Swapping side chains in a minibinder against an ArsR-type helix-turn-helix protein

A proline in one of the target's helices is the landmark of this site, with the starting binder's leucines and tyrosines gathered around it. The target is an HTH arsR-type domain-containing protein, and the binder is a 94-residue helical miniprotein. Every structure and binding effect here is a model's prediction, presumably a reasonable guess but never a measurement.

Target: MNAMDVALICKALGDANRLEIVQMLSDGEKCGCKLLERFEITQPTLSHHMKILVGCGLVNDRKEGKWHHYSLNCETLMNYKHFIESLTCLGCGDGDCCK

Starting binder: SEESEEEIRELEELLELLEQLIEILKEALEAAKKGKALEEYADKYEQVYEENGYPADPSWYDRLAEASAEDVEKMIRKYEKDYEKTKEERDRLQ

Predicted structure:
């Protein structure tokens, strides 16, 4: 996962509602109706957020007829977390990475 | 800023969606007050989603098609509140 892919995910997560949606999906797949039960947002506002989350690859959209079932893309999430965890200040101050 | 421009664009997409749906709901409200069936407006609502690539909840079709005038009026109020809140956020980024 490169920095451009990570930046797209960071932009998608730069909204409190989208962060909460991702938290809700952490324990399993959910339909839009289930997500709406826990928010004071409208159906079109949720649909907008889901378009952004699906577009960055963090959320999978499984279409079953007209129904949409959303889940976290575990590989994408794991790769994003790995990239963030690799960010460190170790080594650059002692000359190892600056040689 | 490129991030601010992208965020503004996303908010403007949502404003456009809300505006289109509010227009349909206002027409549906007038039809409901006259006791008319609302399937035509549920069709238009669904078409906006399909044409713009938005993921939809199919239960919303039935909620609108079977809605009373009071139900539609509540929908309009919620959507208008989201519109104003979204507009305020967009304006802060400019």
């Amino acid at each position: 996962m490169n920095a451009m892919d990570v930046a797209l995910i960071c932009k998608a997560l730069g909204d409190a509602n989208r962060l909460e949606i991702v938290q809700m999906l952490s324990d399993g797949e959910k339909c839009g109706c289930k997500l709406l039960e826990r928010f004071e947002i409208t159906q079109p506002t949720l649909s907008h957020h889901m378009k952004i989350l699906v577009g960055c690859g963090l959320v999978n959209d499984r279409k079953e007829g007209k129904w949409h079932h959303y889940s976290l893309n575990c590989e994408t999430l794991m790769n994003y977390k790995h990239f963030i965890e690799s960010l460190t200040c170790l080594g650059c101050g002692d000359g190892d990475c600056c040689k | 800023s490129e991030e601010s421009e992208e965020e503004i664009r996303e908010l403007e997409e949502l404003l456009e969606l809300l505006e289109q749906l509010i227009e349909i709901l206002k027409e549906a409200l007038e039809a409901a007050k006259k006791g008319k069936a609302l399937e035509e407006y549920a069709d238009k609502y669904e078409q906006v989603y399909e044409e713009n690539g938005y993921p939809a909840d199919p239960s919303w079709y039935d909620r609108l098609a079977e809605a009373s005038a009071e139900d539609v009026e509540k929908m309009i109020r919620k959507y208008e509140k989201d519109y104003e809140k979204t507009k305020e956020e967009r304006d802060r980024l400019q």

That proline is target Pro44. Swaps always refer to the binder, and the residues they touch are the target's. Each candidate is built on and compared with the baseline, the best design so far.

Leu21Val/Tyr79Arg changes a leucine resting on Pro44 and a tyrosine lying against Thr42 and Pro44. Predicted affinity falls sharply, and no reliable bound pose emerges. Shortening one side chain and charging the other may strip the proline of its nonpolar cover.

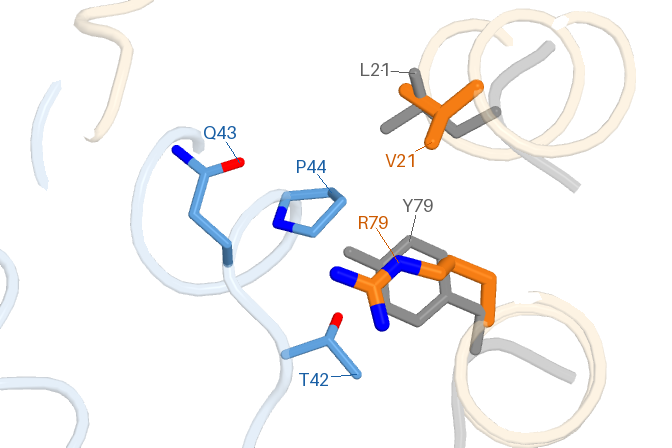
Leu21Val/Tyr79Arg near target Thr42, Gln43 and Pro44, with old side chains gray, new ones orange and target residues blue. Dashes in these pictures mark polar contacts in a single prediction; the text follows the consensus of the predictions, so the two can differ.

In Tyr49Lys/Lys78Glu, the helix 2 tyrosine hydrogen-bonds to Gln43 and covers Gln43 and Pro44, while the lysine only grazes Ile41 and Thr42. With these swaps, binding is expected to weaken. Lys49 keeps the hydrogen bond but not the packing, so the ring probably matters. Binder Glu46 also loses its salt bridge to Lys66.

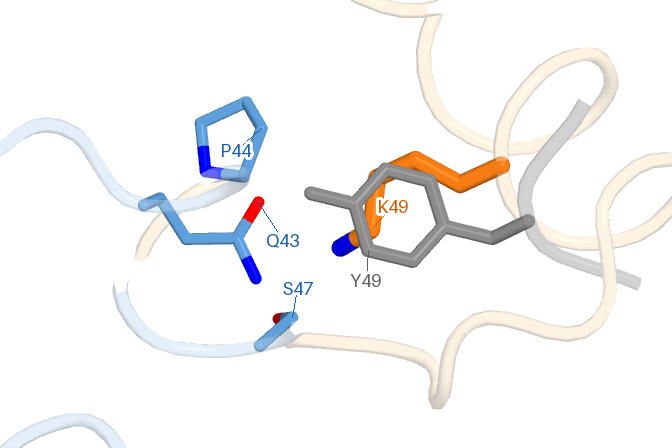
Tyr49Lys beside target Gln43, Pro44 and Ser47.

Next is Leu14Gln/Pro55Gln, where the leucine contacts Pro44, Thr45 and His48, and the loop proline leans on His68. Modelled affinity: worse. The glutamines hydrogen-bond to the backbones of Pro44 and Gly65 respectively, which apparently fails to repay the loss of nonpolar packing or loop rigidity.

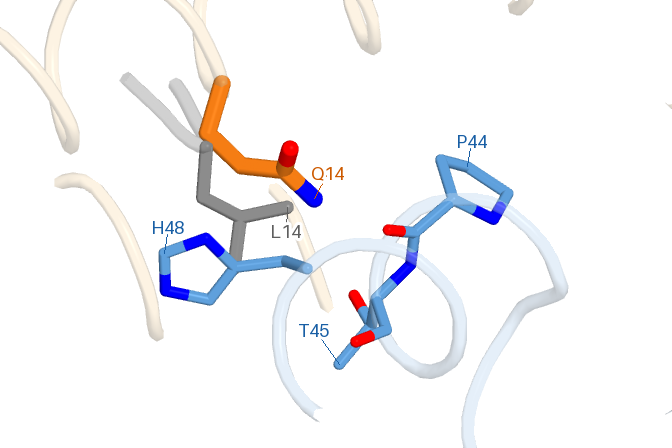
Leu14Gln with target Pro44, Thr45 and His48.

Glu10Ile/Leu18Gln replaces a glutamate that skims His48 and another leucine on Pro44. Predicted affinity stays about the same. Ile10 remains peripheral and Gln18 hydrogen-bonds to Thr45, suggesting that position 18 has room for a polar group.

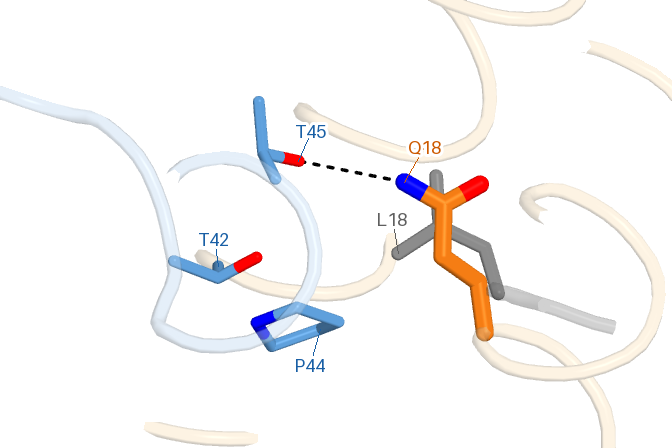
Leu18Gln near target Thr42, Pro44 and Thr45.

With Glu3Leu/Pro58Gln, the glutamate hardly reaches Lys11, and the proline in helix 3 sits against Lys66 and Trp67. The computed verdict is no real change. Leu3 packs against Lys11, and Gln58 keeps the proline's partners while adding a backbone-to-backbone hydrogen bond with Lys66, all without a net gain.

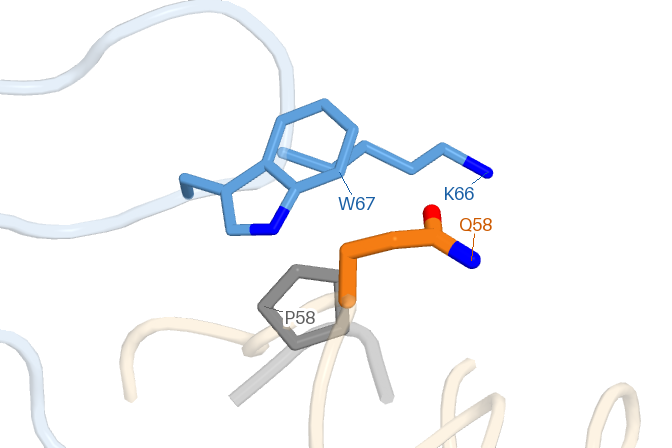
Pro58Gln against target Lys66 and Trp67.

Glu46Phe/Pro58Gln pairs that same proline swap with replacement of the glutamate bridging to Lys66. Binding improves in the prediction, and this becomes the baseline. Phe46 lies against Lys66, Gln58 repeats its backbone bond, and binder Asp57 picks up Gly32 and Trp67. Lysine's long hydrocarbon stem may suit a ring better than its exposed charge suits an acid, though Phe46 is never tested alone.

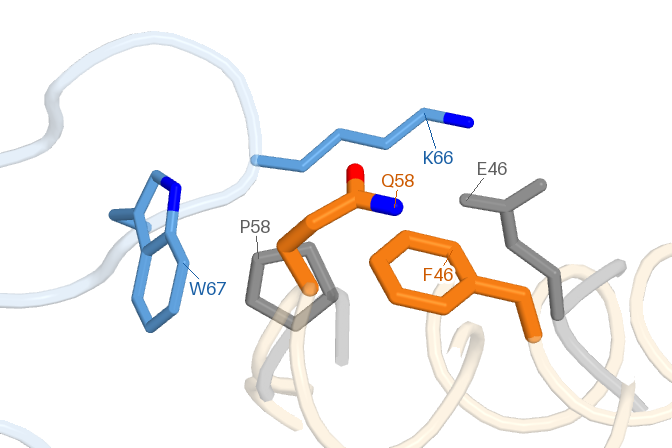
Glu46Phe/Pro58Gln around target Lys66 and Trp67.

Glu6Asn/Gln58Asp/Asp82Ser alters a glutamate just brushing Lys11, the new glutamine on Lys66 and Trp67, and a helix 4 aspartate hydrogen-bonded to Thr42 and Thr45. Predicted affinity goes down. Asp58 gives up Trp67 and the backbone bond, Ser82 holds only Thr45, and binder Phe46 leaves Lys66. Shorter side chains seem to loosen both patches.

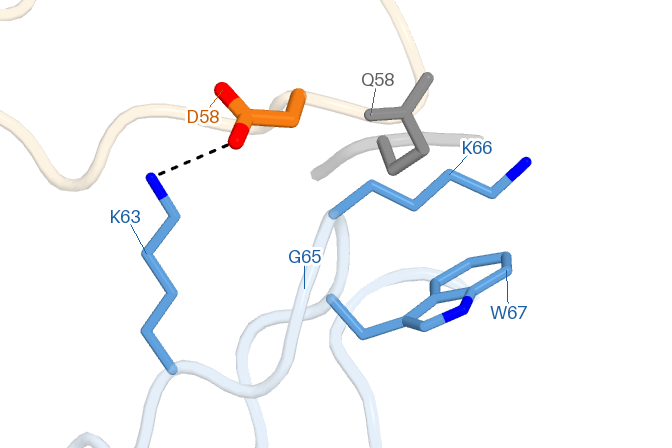
Gln58Asp near target Lys63, Gly65, Lys66 and Trp67.

Pro55Glu/Gln58Glu puts acids in place of the proline, now touching Ser47 and His68, and the glutamine on Lys66 and Trp67. The model expects weaker binding. Glu55 forms a salt bridge with Lys63 but lets go of Ser47, and Glu58 loses Trp67 and the backbone bond. A close fit seems worth more here than matching the target's positive charge.

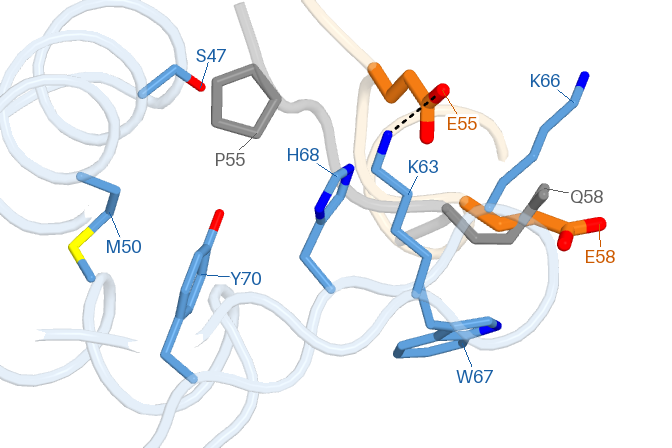
Pro55Glu/Gln58Glu among target Ser47, Lys63, Lys66, Trp67 and His68.

Leu18Met/Gly53Asp involves the leucine on Pro44 and a loop glycine with little hold on Lys51. Modelled affinity: improved, so both swaps join the baseline. Met18 stays on Pro44, and Asp53 makes a backbone hydrogen bond with Lys51. Flexible methionine may fit the proline better, or losing glycine may steady the loop.

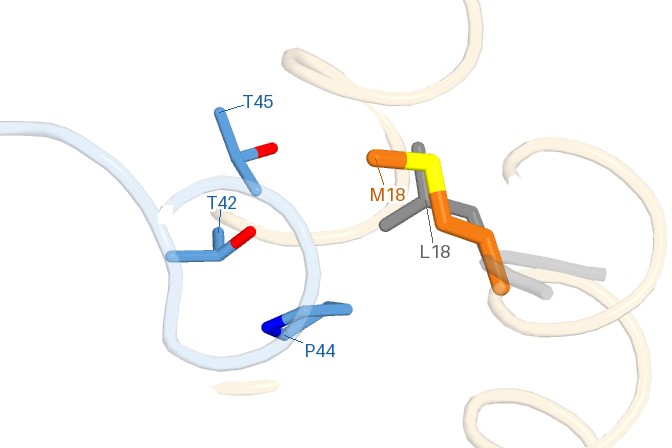
Leu18Met beside target Thr42, Pro44 and Thr45.

In Tyr54Lys/Asp57Asn/Tyr79Phe, the loop tyrosine spans Ser47, His48 and Lys51, and the aspartate touches Cys33 and Trp67. Tyr79 covers Thr42 and Pro44 and hydrogen-bonds to Gln43. Predicted affinity drops steeply. Lys54 finds no stable partner, Asn57 retains only glancing contacts, and Phe79 still packs but lacks the bonding hydroxyl. Trading a ring for a positive charge near Lys51 is a plausible cause, but the swaps cannot be separated.

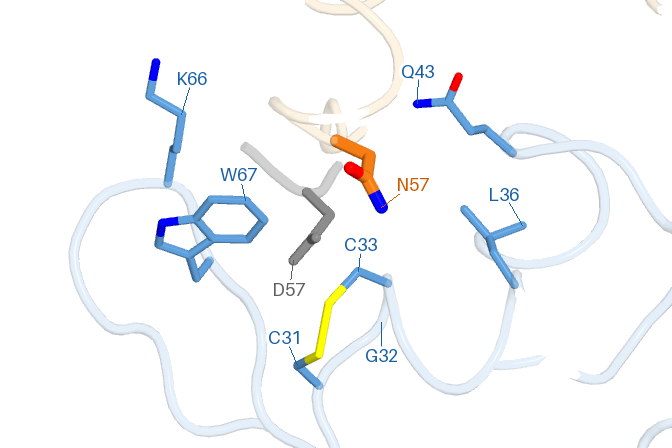
Asp57Asn near target Gly32, Cys33, Gln43 and Trp67.

Glu3Leu/Ser4Leu/Trp60Tyr changes a glutamate now against Lys11, a serine with no lasting contact, and a tryptophan on Leu36, Gln43 and Leu46. The computed verdict is improvement, and all three carry forward. Leu3 covers Ala7 and Lys11, Leu4 stays clear, and Tyr60 hydrogen-bonds to Ser47 and the Gln43 backbone. Binder Glu10 also gains Lys11 and Ile52, so better seating of helix 1 could contribute.

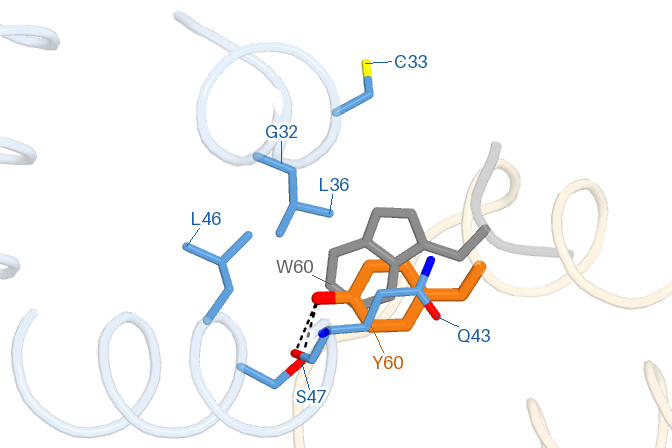
Trp60Tyr among target Leu36, Gln43, Leu46 and Ser47.

Glu10Gln/Glu40Lys/Asn52Leu takes the glutamate that bridges to Lys11 and touches Ile52, a glutamate off the interface, and an asparagine making a backbone bond with Lys51. Modelled affinity: essentially maintained. Leu52 only skims Lys51. Gln10 keeps Ile52, and binder Glu7 takes over the salt bridge, which probably cushions the change.

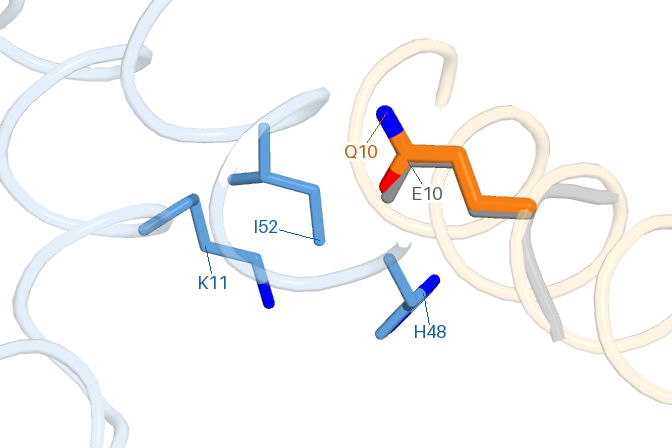
Glu10Gln near target Lys11, His48 and Ile52.

In Glu7Ala/Leu14Thr, that Glu7 starts against Lys11, and the leucine against Pro44 and His48. Predicted affinity plunges. Ala7 loses contact, Thr14 trades its packing for a hydrogen bond to His48, and binder Glu10 releases Lys11 and Ile52. Helix 1 seems to lose its grip, and polar residues at 14 have now featured in two setbacks.

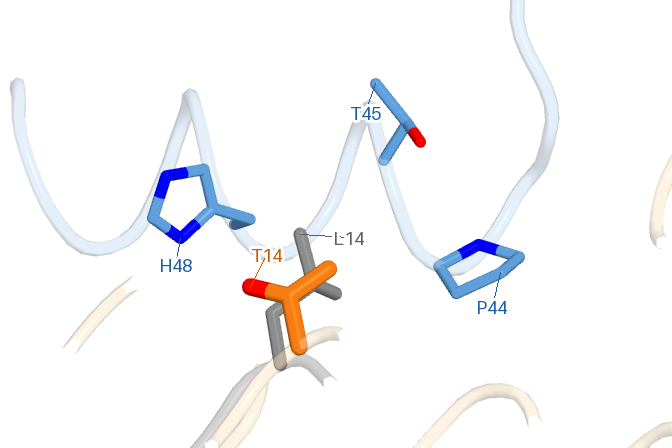
Leu14Thr with target Pro44, Thr45 and His48.

Glu10Gln/Tyr54Phe revisits the glutamate on Lys11 and Ile52 and the tyrosine across Ser47, His48 and Lys51. Binding is expected to hold about level. Binder Glu7 again supplies the salt bridge, and Phe54 keeps the tyrosine's partners, implying that the ring matters more than its hydroxyl.

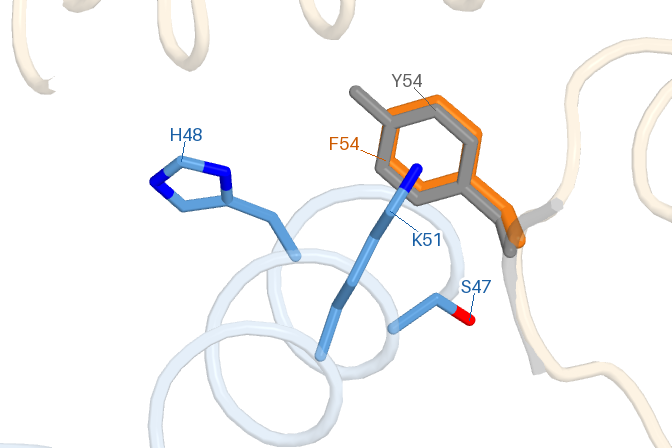
Tyr54Phe against target Ser47, His48 and Lys51.

Glu23Ala/Lys78Ala/Asp82Glu covers a glutamate with no stable contact, a lysine at the fringe of Glu40 and Thr42, and the aspartate bonded to Thr42 and Thr45. Modelled affinity: about unchanged. The alanines contribute little, while Glu82 preserves the threonine bonds and reaches Ile41, so either acid appears to serve.

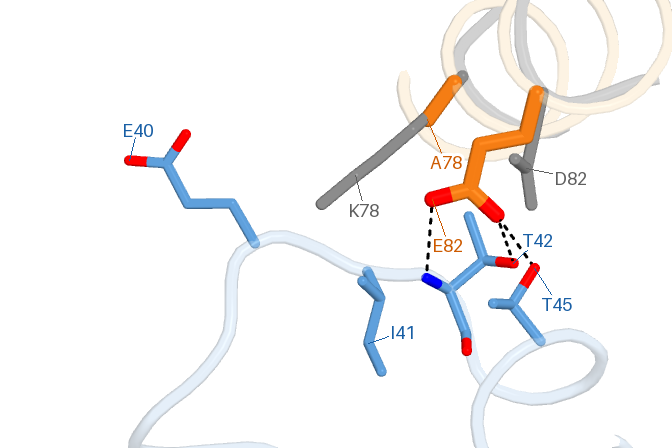
Lys78Ala/Asp82Glu near target Glu40, Ile41, Thr42 and Thr45.

Tyr60Trp/Asp82Glu replaces that aspartate again, along with the tyrosine that touches Leu36 and bonds to Gln43 and Ser47. Predicted affinity hardly moves. Glu82 holds the threonines as before, and Trp60 packs against Gln43, Leu46 and Ser47 without those hydrogen bonds, its broader ring perhaps compensating.

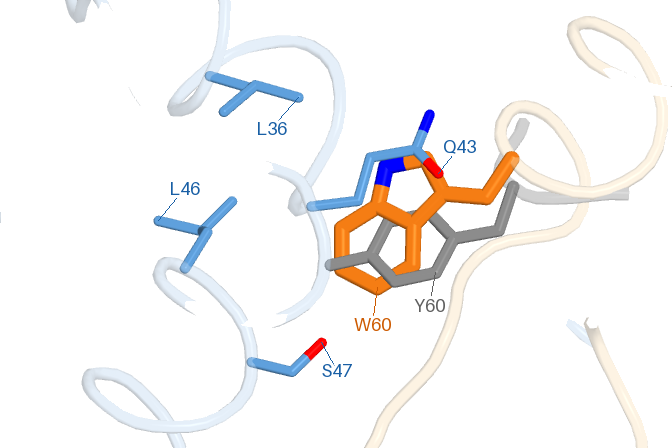
Tyr60Trp beside target Leu36, Gln43, Leu46 and Ser47.

Leu25Gln/Tyr60Trp combines a leucine away from the target with the same tyrosine on Leu36, Gln43 and Ser47. The computed verdict is no appreciable change. Gln25 stays away, while Trp60 spreads to Gly32, Cys33 and Leu46 and bonds to Ser47. Since tryptophan does about as well twice, Tyr60 is unlikely to explain the earlier gain by itself.

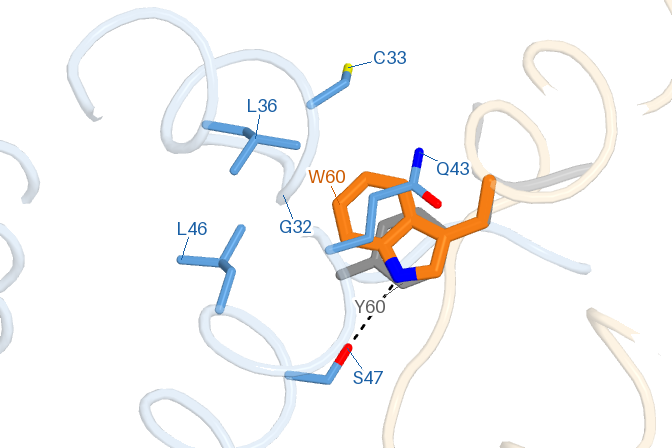
Tyr60Trp among target Gly32, Cys33, Leu36, Gln43, Leu46 and Ser47.

The best design overall is Glu3Leu/Ser4Leu/Leu18Met/Glu46Phe/Gly53Asp/Pro58Gln/Trp60Tyr, which has a confidently modelled interface and is predicted to bind far better than the start.

Final binder: SELLEEEIRELEELLELMEQLIEILKEALEAAKKGKALEEYADKYFQVYEENDYPADQSYYDRLAEASAEDVEKMIRKYEKDYEKTKEERDRLQ

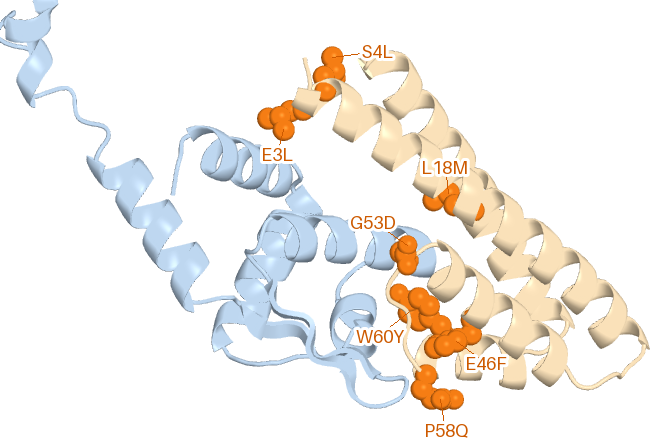
The final complex, with the target pale blue, the binder pale orange and side chains that differ from the start as orange spheres.

The predictions favor nonpolar cover for target Pro44, supplied by binder Leu14, Leu17, Met18, Leu21, Tyr49 and Tyr79, with some latitude at 18. They favor aromatic rings at binder 54, across target Ser47, His48 and Lys51, and at binder 60, beside target Gln43. Binder 82 suits either acid for target Thr42 and Thr45.

Farther out, the favored designs put binder Phe46 and Gln58 against target Lys66, keep binder Pro55 on target His68, and offer target Lys11 an acid from binder 7 or 10. Avoid polar residues at binder 14, a smaller side chain at 21, positive charges replacing the rings at 49, 54 or 79, and acids at 55 or 58. Those warnings all come from combined swaps, but together they suggest that a new hydrogen bond or salt bridge here seldom makes up for lost packing.